# Designing a minibinder against a DUF86 protein

The target was a DUF86 domain-containing protein from Gammaproteobacteria. Its site was mostly helical, with nonpolar residues such as Leu, Val and Ile lying among charged and polar ones, and it also took in a loop. All structures and outcomes described here came from computational prediction, and none was measured in an experiment.

Target sequence: MDRFGDNYQESILEHVKQCLEELEELQAISTSRTWTRLEYRAAERLLHILIEAAIGYAKQRVKKTAVAIPSDAYQAFEKLVDLNILNAQELVTWKKIIGLRNVLVHDYLNLNRELIKSIIDKQDYKVIADFFAKA

Starting binder, 79 residues: MSEISKLIKEAENASLETGFAAFKKLIKYIKENPDTIDISKITSEERAQLAQLRYQYYDELSKEDYKFLRDFNVRLENQ

Predicted structure:
């Protein structure tokens, strides 16, 4: 069952798929050599795009079941817990993800490259892919 | 296991309710023990965890504490 019944949501999911494929490509490169500066920037950009898509998706899920659209990214995920769509452990994970997004927006010149590389090497971004797959 | 490694693990494993308190305990330890912490023994994984905690609590941290922790991470990376 496709919970996204319109072209806008299908377009977001295709873009997410493309981001995930490119992140997998970066992970494969990382197993054989150190990333170039350009590859680090690509990883940062792809993660940022993926996280923004997840926030947008979370807000749409809340909108369908609530009176007000959350303005705060973390608040959107808190409301998903209230709605029993996420559990408390998943919210801990999303607090970590929203934290990364805040730094990507507000302190992007000073991103920690070891953390970015760790996220890609461990495929930690796949929790975001799993979120899009939820019924 | 070193005290800093223990405090990192405690902050990483804390609940939503206790997580920031656990992280503040780690911050206090780093501030109060500049000569005790052997930065050469802090692993690449622990450096990433420290950055992740700083990011996770971006909204709760003061600008001063955020910068302190960022500078600490840079120091760890430049050894």
């Amino acid at each position: 069952m496709d919970r996204f019944g319109d072209n806008y949501q299908e377009s977001i999911l295709e873009h997410v798929k493309q981001c995930l494929e490119e992140l997998e490509e970066l992970q494969a490169i990382s197993t054989s050599r150190t990333w170039t500066r350009l590859e680090y920037r690509a990883a940062e950009r792809l993660l940022h795009i993926l996280i923004e898509a997840a926030i947008g998706y979370a807000k749409q899920r809340v909108k369908k079941t609530a009176v007000a659209i959350p303005s705060d990214a973390y608040q959107a995920f808190e409301k998903l817990v209230d709605l029993n769509i996420l559990n408390a452990q998943e919210l801990v994970t999303w607090k970590k993800i929203i934290g990364l997004r805040n730094v990507l927006v507000h302190d992007y010149l000073n991103l920690n490259r070891e953390l970015i590389k760790s996220i890609i090497d461990k495929q930690d971004y796949k929790v975001i892919a799993d979120f899009f797959a939820k019924a | 296991m070193s005290e800093i490694s223990k405090l990192i693990k405690e902050a990483e494993n804390a609940s939503l309710e206790t997580g920031f308190a656990a992280f503040k305990k780690l911050i206090k330890y780093i501030k109060e023990n500049p000569d005790t912490i052997d930065i050469s023994k802090i692993t690449s994984e622990e450096r990433a965890q420290l950055a992740q905690l700083r990011y996770q609590y971006y909204d709760e941290l003061s600008k001063e504490d955020y910068k302190f922790l960022r500078d600490f991470n840079v120091r760890l990376e430049n050894q």

The starting binder met the site mainly through helix 3, which lay against target residues including Lys95, Lys96, Leu100, Val103 and Leu115. Helix 4 reached the target loop around Asp107 and Asn110, while helix 1 and a binder loop touched the region from Leu91 to Lys96. Each variant was made from, and compared with, the best design so far, called the reference. Mutations always refer to the binder.

## 1. R54S/Q56I

R54S/Q56I was predicted to bind worse than the starting design. In helix 3, Arg54 had only grazed the target's Asp107 and Asn112, and serine made no lasting contact. Ile56 lay against the target's Lys95 and Lys96, as glutamine had. The binder's Ser44 also lost its hydrogen bond to the target's Glu114, but these modest changes did not reveal which mutation was costly.

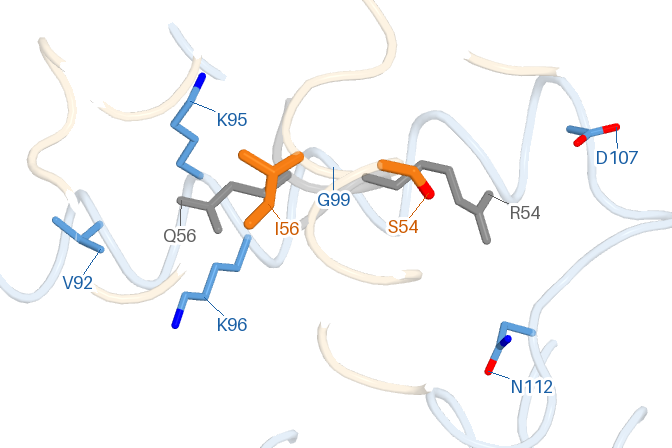
Q56I and R54S with target residues Lys95, Lys96, Asp107 and Asn112; in the close-ups, old side chains are gray, new ones orange and target residues blue. Dashes in these pictures mark polar contacts in a single prediction; the discussion ignores those that don't recur across predictions.

## 2. R70V

R70V scored far below the reference. Arg70, in helix 4, had formed a salt bridge with the target's Asp107 and rested against Asn110. Valine kept the Asn110 contact but, being short and uncharged, could not pair with the aspartate. The missing charge pair was a likely cause, although the binder's Glu77 also lost its hydrogen bond to the target's Asn112.

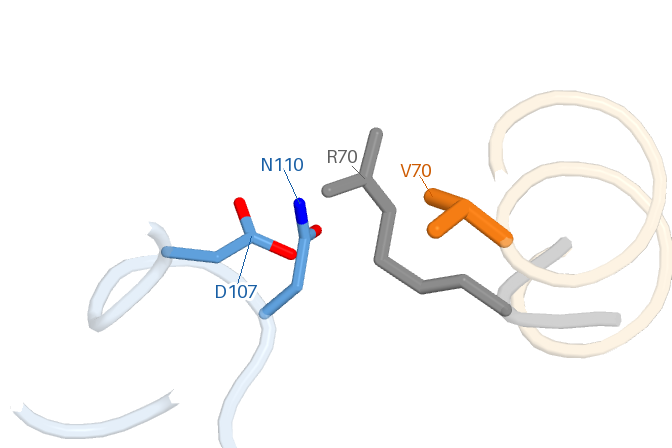
R70V with target residues Asp107 and Asn110.

## 3. A51Y/Y58Q

With A51Y/Y58Q, predicted binding was far worse. In helix 3, the small Ala51 had fitted against the target's Asn112 and Leu115, and Tyr58 had covered Asn102, Val103 and His106. The variant could not be placed reliably on the target, so its contacts were unknown. Crowding at 51, loss of the ring at 58, or both could have been responsible.

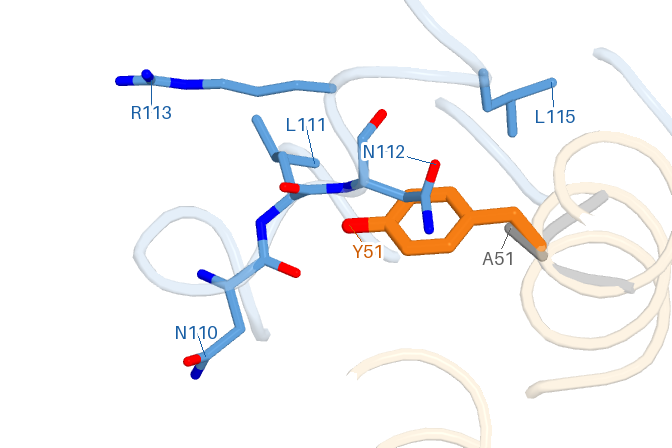
A51Y, with the variant overlaid on the earlier design's pose, near target residues Asn110, Leu111, Asn112 and Leu115.

## 4. F68V/R70S

F68V/R70S fell far below the reference. Position 68 in helix 4 had no stable target contact as either phenylalanine or valine, while Ser70 gave up both Asp107 and Asn110 on the target. The binder's Arg54 paired with Asp107 instead, evidently without making up the loss. This agreed with R70V, though removing Phe68 might also have disturbed the binder's own packing.

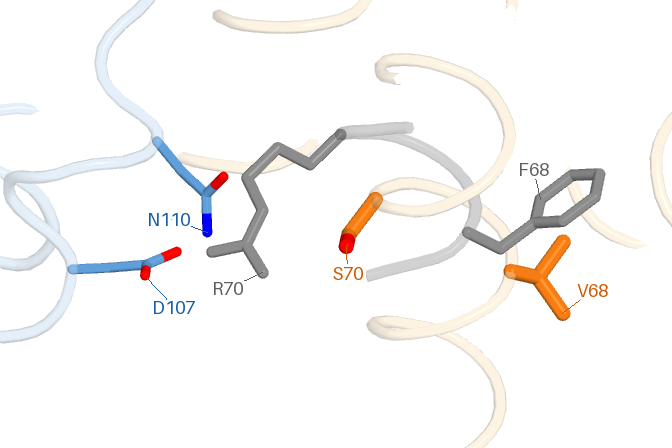
R70S and F68V with target residues Asp107 and Asn110.

## 5. E12M/L16D

E12M/L16D was predicted to bind much worse. Glu12 in helix 1 had formed a salt bridge with the target's Lys96, which methionine merely brushed. Leu16, in a binder loop, had sat on the target's Leu91 and Val92, whereas aspartate only skimmed Tyr74 and Val92. A carboxylate is a poor partner for a nonpolar patch, but the two losses could not be weighed separately.

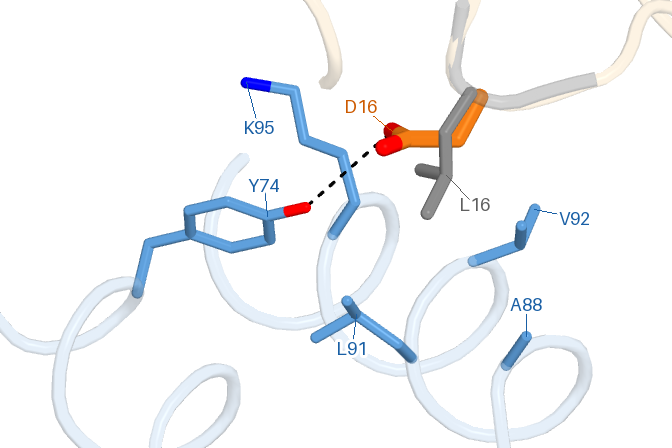
L16D with target residues Tyr74, Leu91 and Val92.

## 6. S44K

S44K scored about level with the reference and was not kept. Ser44 in helix 3 had hydrogen-bonded to the target's Glu114. Lysine offered a complementary charge yet hardly reached the glutamate, so no salt bridge formed. The original hydrogen bond appeared to be worth little.

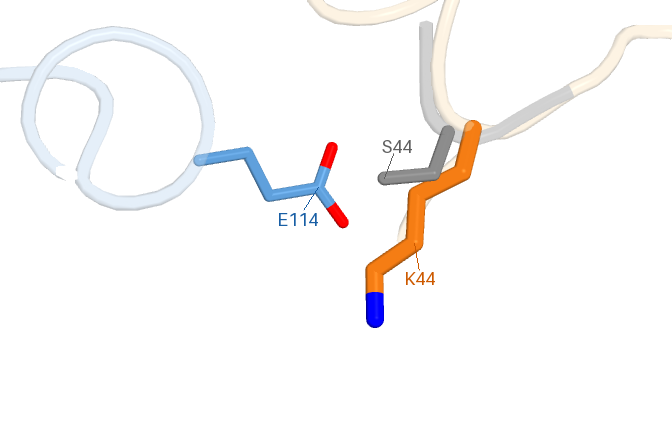
S44K with target residue Glu114.

## 7. Q52W/Q56A

Q52W/Q56A was predicted to bind better and became the new reference. In helix 3, Gln52 had touched the target's Lys96 and Leu115. Tryptophan kept both and extended to Leu100 and Ile119, a nonpolar surface well suited to its broad ring. Ala56 still lay against the target's Lys95 and Lys96, and its backbone now hydrogen-bonded to Lys95.

The gain came despite the loss of hydrogen bonds from the binder's Ser44 and Asp59 to the target's Glu114 and Asn102. Better nonpolar burial and a closer approach of the helix were both plausible reasons, and neither mutation could be credited alone.

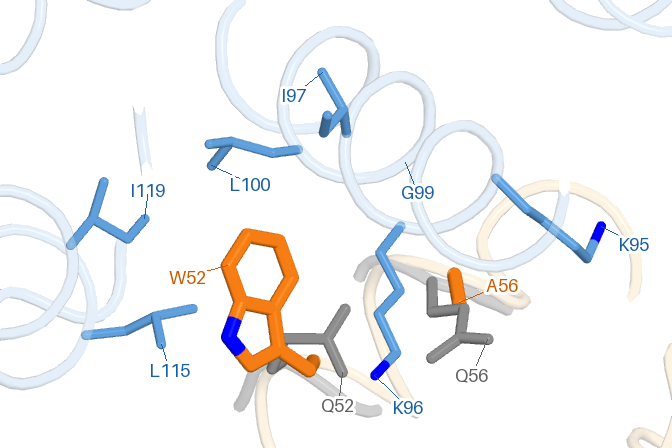
Q52W and Q56A with target residues Lys95, Lys96, Leu100, Leu115 and Ile119.

## 8. Y55I/Y66Q

Y55I/Y66Q scored far below the new reference. Tyr55 in helix 3 had spanned the target's Gly99, Leu100, Val103 and Leu115 and hydrogen-bonded to the backbone of Asn112. Isoleucine retained only Gly99 and Leu100. In helix 4, Tyr66 had touched the target's Val103 and hydrogen-bonded to Asp107, and glutamine held neither. With two tyrosines removed together, the cost of each remained open.

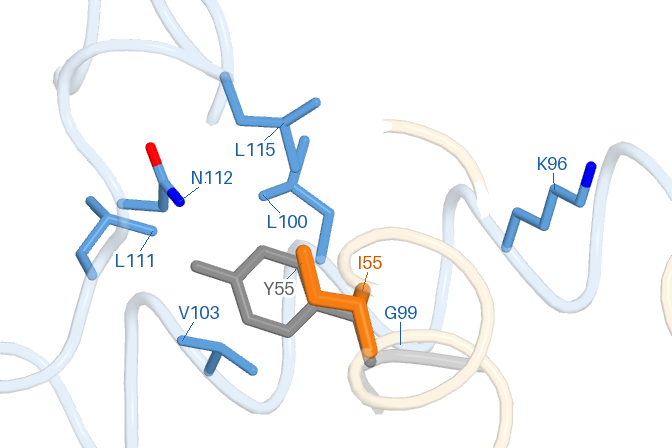
Y55I with target residues Gly99, Leu100, Val103, Asn112 and Leu115.

## 9. S44T

S44T left predicted binding essentially unchanged and was not adopted. In this reference, Ser44 made only glancing contact with the target's Glu114, and threonine, with one more methyl group, did the same.

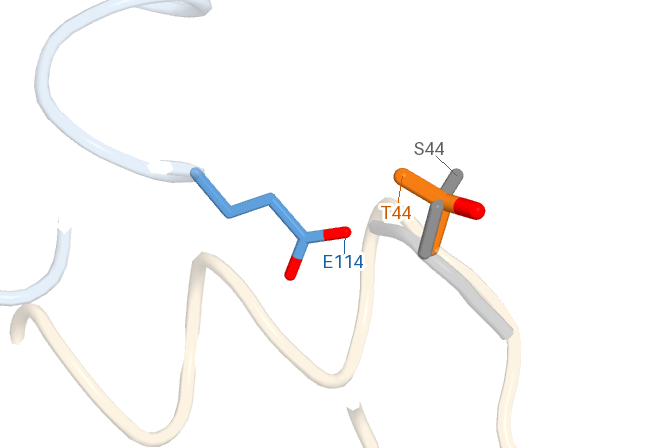
S44T with target residue Glu114.

## 10. Y55L/R70N

Y55L/R70N was predicted to bind worse. Leu55 preserved the tyrosine's packing against the target's Gly99, Leu100, Val103 and Leu115, but had no hydroxyl to offer the Asn112 backbone. Asn70 lost the salt bridge to the target's Asp107 and scarcely met Asn110, and the binder's Tyr66 lost its hydrogen bond to Asp107 as well. Both mutations thus removed polar links to the target loop, and either could have contributed.

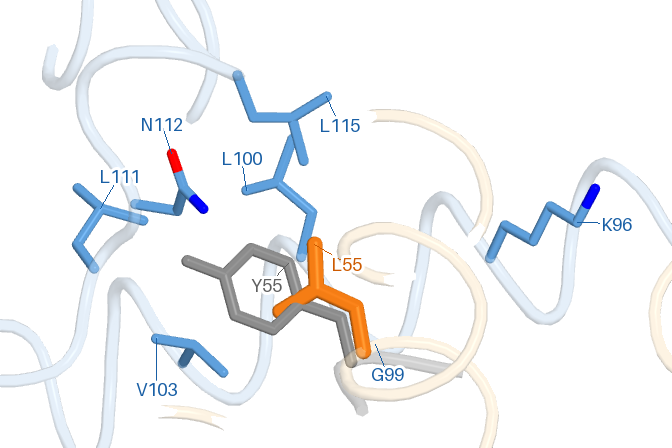
Y55L with target residues Gly99, Leu100, Val103, Asn112 and Leu115.

## 11. E12Y/A56W

E12Y/A56W scored below the reference. Tyr12 made no persistent contact where glutamate had paired with the target's Lys96. Trp56 kept the backbone hydrogen bond to the target's Lys95 and the packing on Lys96, but no longer packed against Lys95. The binder's Trp52 also lost Lys96, and its Arg47 lost a salt bridge to the target's Glu114. A bulky ring at 56 may have shifted helix 3, though the loss of Glu12 was another possible explanation.

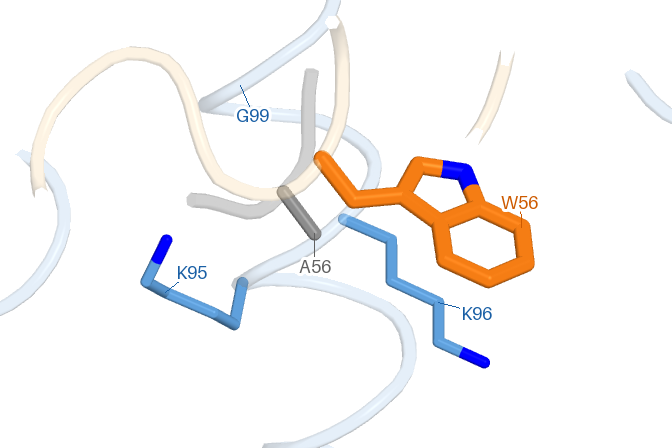
A56W with target residues Lys95, Lys96 and Gly99.

## 12. L16V

For L16V, predicted binding was about the same, and the reference stood. Valine covered the target's Leu91 and Val92 just as leucine had, suggesting that a smaller nonpolar side chain was enough for this patch.

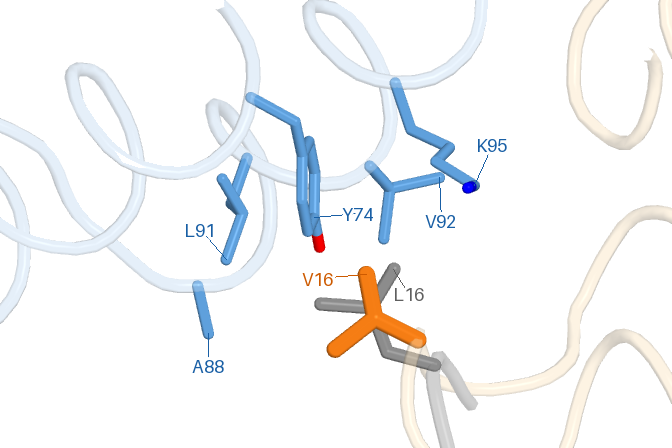
L16V with target residues Leu91 and Val92.

## 13. Y66S

Y66S scored on a par with the reference and was not carried forward. Serine gave up the tyrosine's contact with the target's Val103 and its hydrogen bond to Asp107. Meanwhile the binder's Tyr58 settled against Asp107, and its Arg54 and Asn73 hydrogen-bonded to the target's Asn110 backbone and Asn112, respectively, while Glu77 let go of Asn112. The new contacts may have compensated. Tyr66 looked dispensable, which pointed toward Y55I as the costlier half of variant 8.

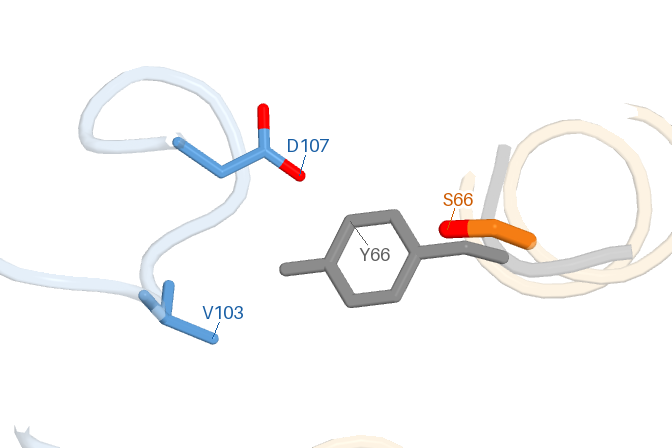
Y66S with target residues Val103 and Asp107.

## 14. A48V

A48V was predicted to bind better and became the reference, joining Q52W/Q56A. Ala48 in helix 3 had only just reached the target's Leu115. Valine packed against Glu114, Leu115 and Ser118, so its two extra methyl groups probably filled space that alanine had left empty. As a single mutation, it could be credited with the gain.

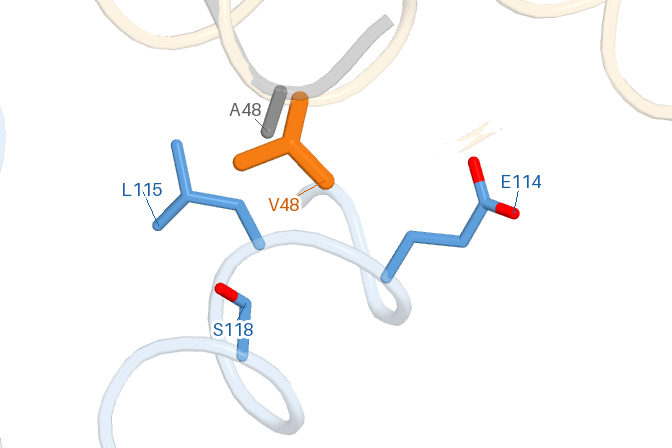
A48V with target residues Glu114, Leu115 and Ser118.

## 15. L16V

L16V, now in the Val48 background, scored about the same as the reference and was not kept. Valine again matched leucine's contacts with the target's Leu91 and Val92. The binder's Ala56 regained packing on the target's Lys95, which had lapsed with A48V, to no clear benefit.

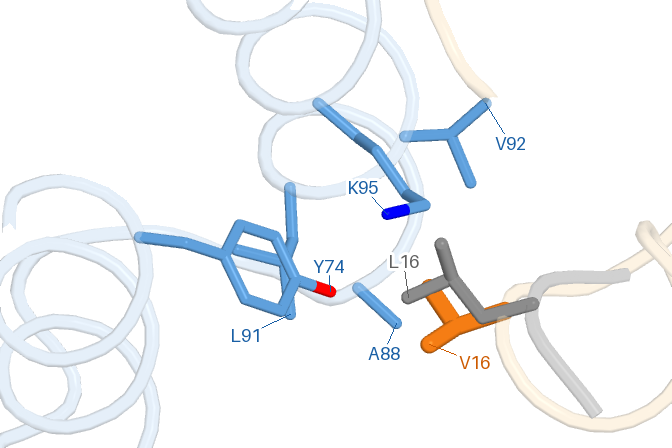
L16V with target residues Leu91 and Val92.

## 16. Y55I

Y55I alone was predicted to bind far worse. This time isoleucine retained contact with the target's Gly99, Leu100, Val103 and Leu115, but the hydrogen bond to the Asn112 backbone was gone, and the binder's Val48 lost Leu115. Touching the same residues was evidently not enough. Tyrosine probably mattered because it combined a flat packing surface with a hydroxyl at its tip, and both isoleucine and leucine lacked these features.

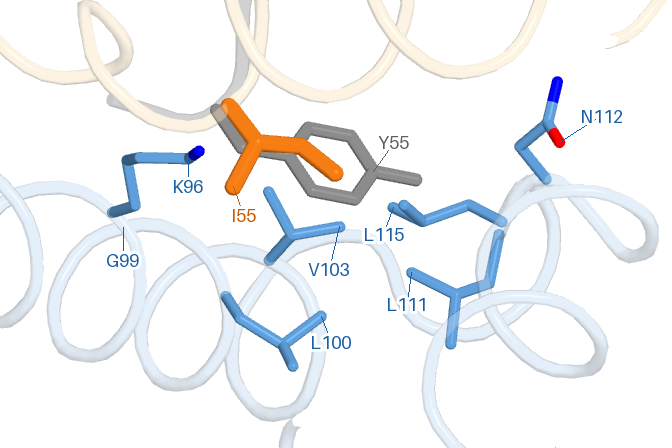
Y55I with target residues Gly99, Leu100, Val103, Asn112 and Leu115.

## 17. E77H

E77H made no clear difference to predicted binding and was not retained. Glu77 in helix 4 had hydrogen-bonded to the target's Asn112 while sitting close to the like-charged Glu114. Histidine lost the hydrogen bond and only brushed Glu114, so the lost attraction and the relieved repulsion may have cancelled.

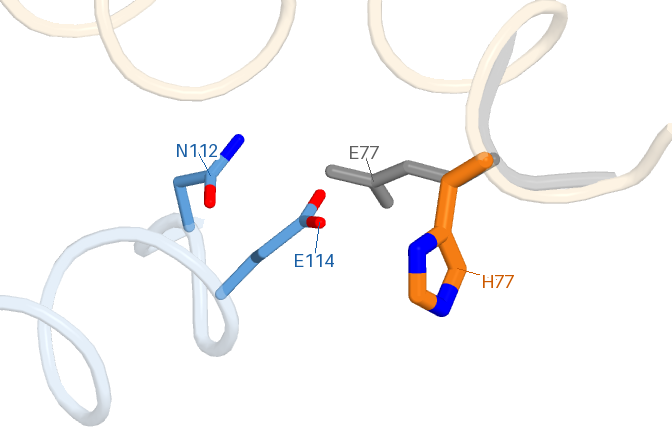
E77H with target residues Asn112 and Glu114.

## The final design

The best design was variant 14, carrying A48V/Q52W/Q56A. It was predicted to bind far better than the starting design, and its interface was modelled with confidence.

Final binder: MSEISKLIKEAENASLETGFAAFKKLIKYIKENPDTIDISKITSEERVQLAWLRYAYYDELSKEDYKFLRDFNVRLENQ

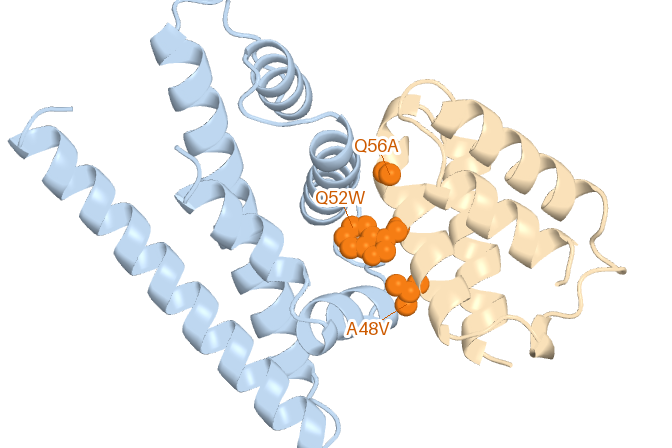
The whole final complex, with the target pale blue, the binder pale orange and the side chains that differ from the start shown as orange spheres.

## What this target wanted from a binder

The predictions favored a helix 3 that fitted closely over the target's Leu100, Val103, Leu115 and Ile119. Binder position 55 needed tyrosine, which both packed there and reached the Asn112 backbone, and position 48 did better with valine than with alanine. A large aromatic at 52 and a small residue at 56 were favored as a pair. Outside that helix, position 70 called for arginine opposite the target's Asp107, and either leucine or valine at 16 suited the target's Leu91 and Val92. Binder positions 44, 66 and 77 tolerated the single substitutions tried.

The clearest changes to avoid were an aliphatic replacement for Tyr55 and a short, uncharged one for Arg70. The predictions also argued against bulk at 51 or 56, an acid at 16, and the removal of Tyr58 or Glu12, although each of those warnings rested on paired mutations.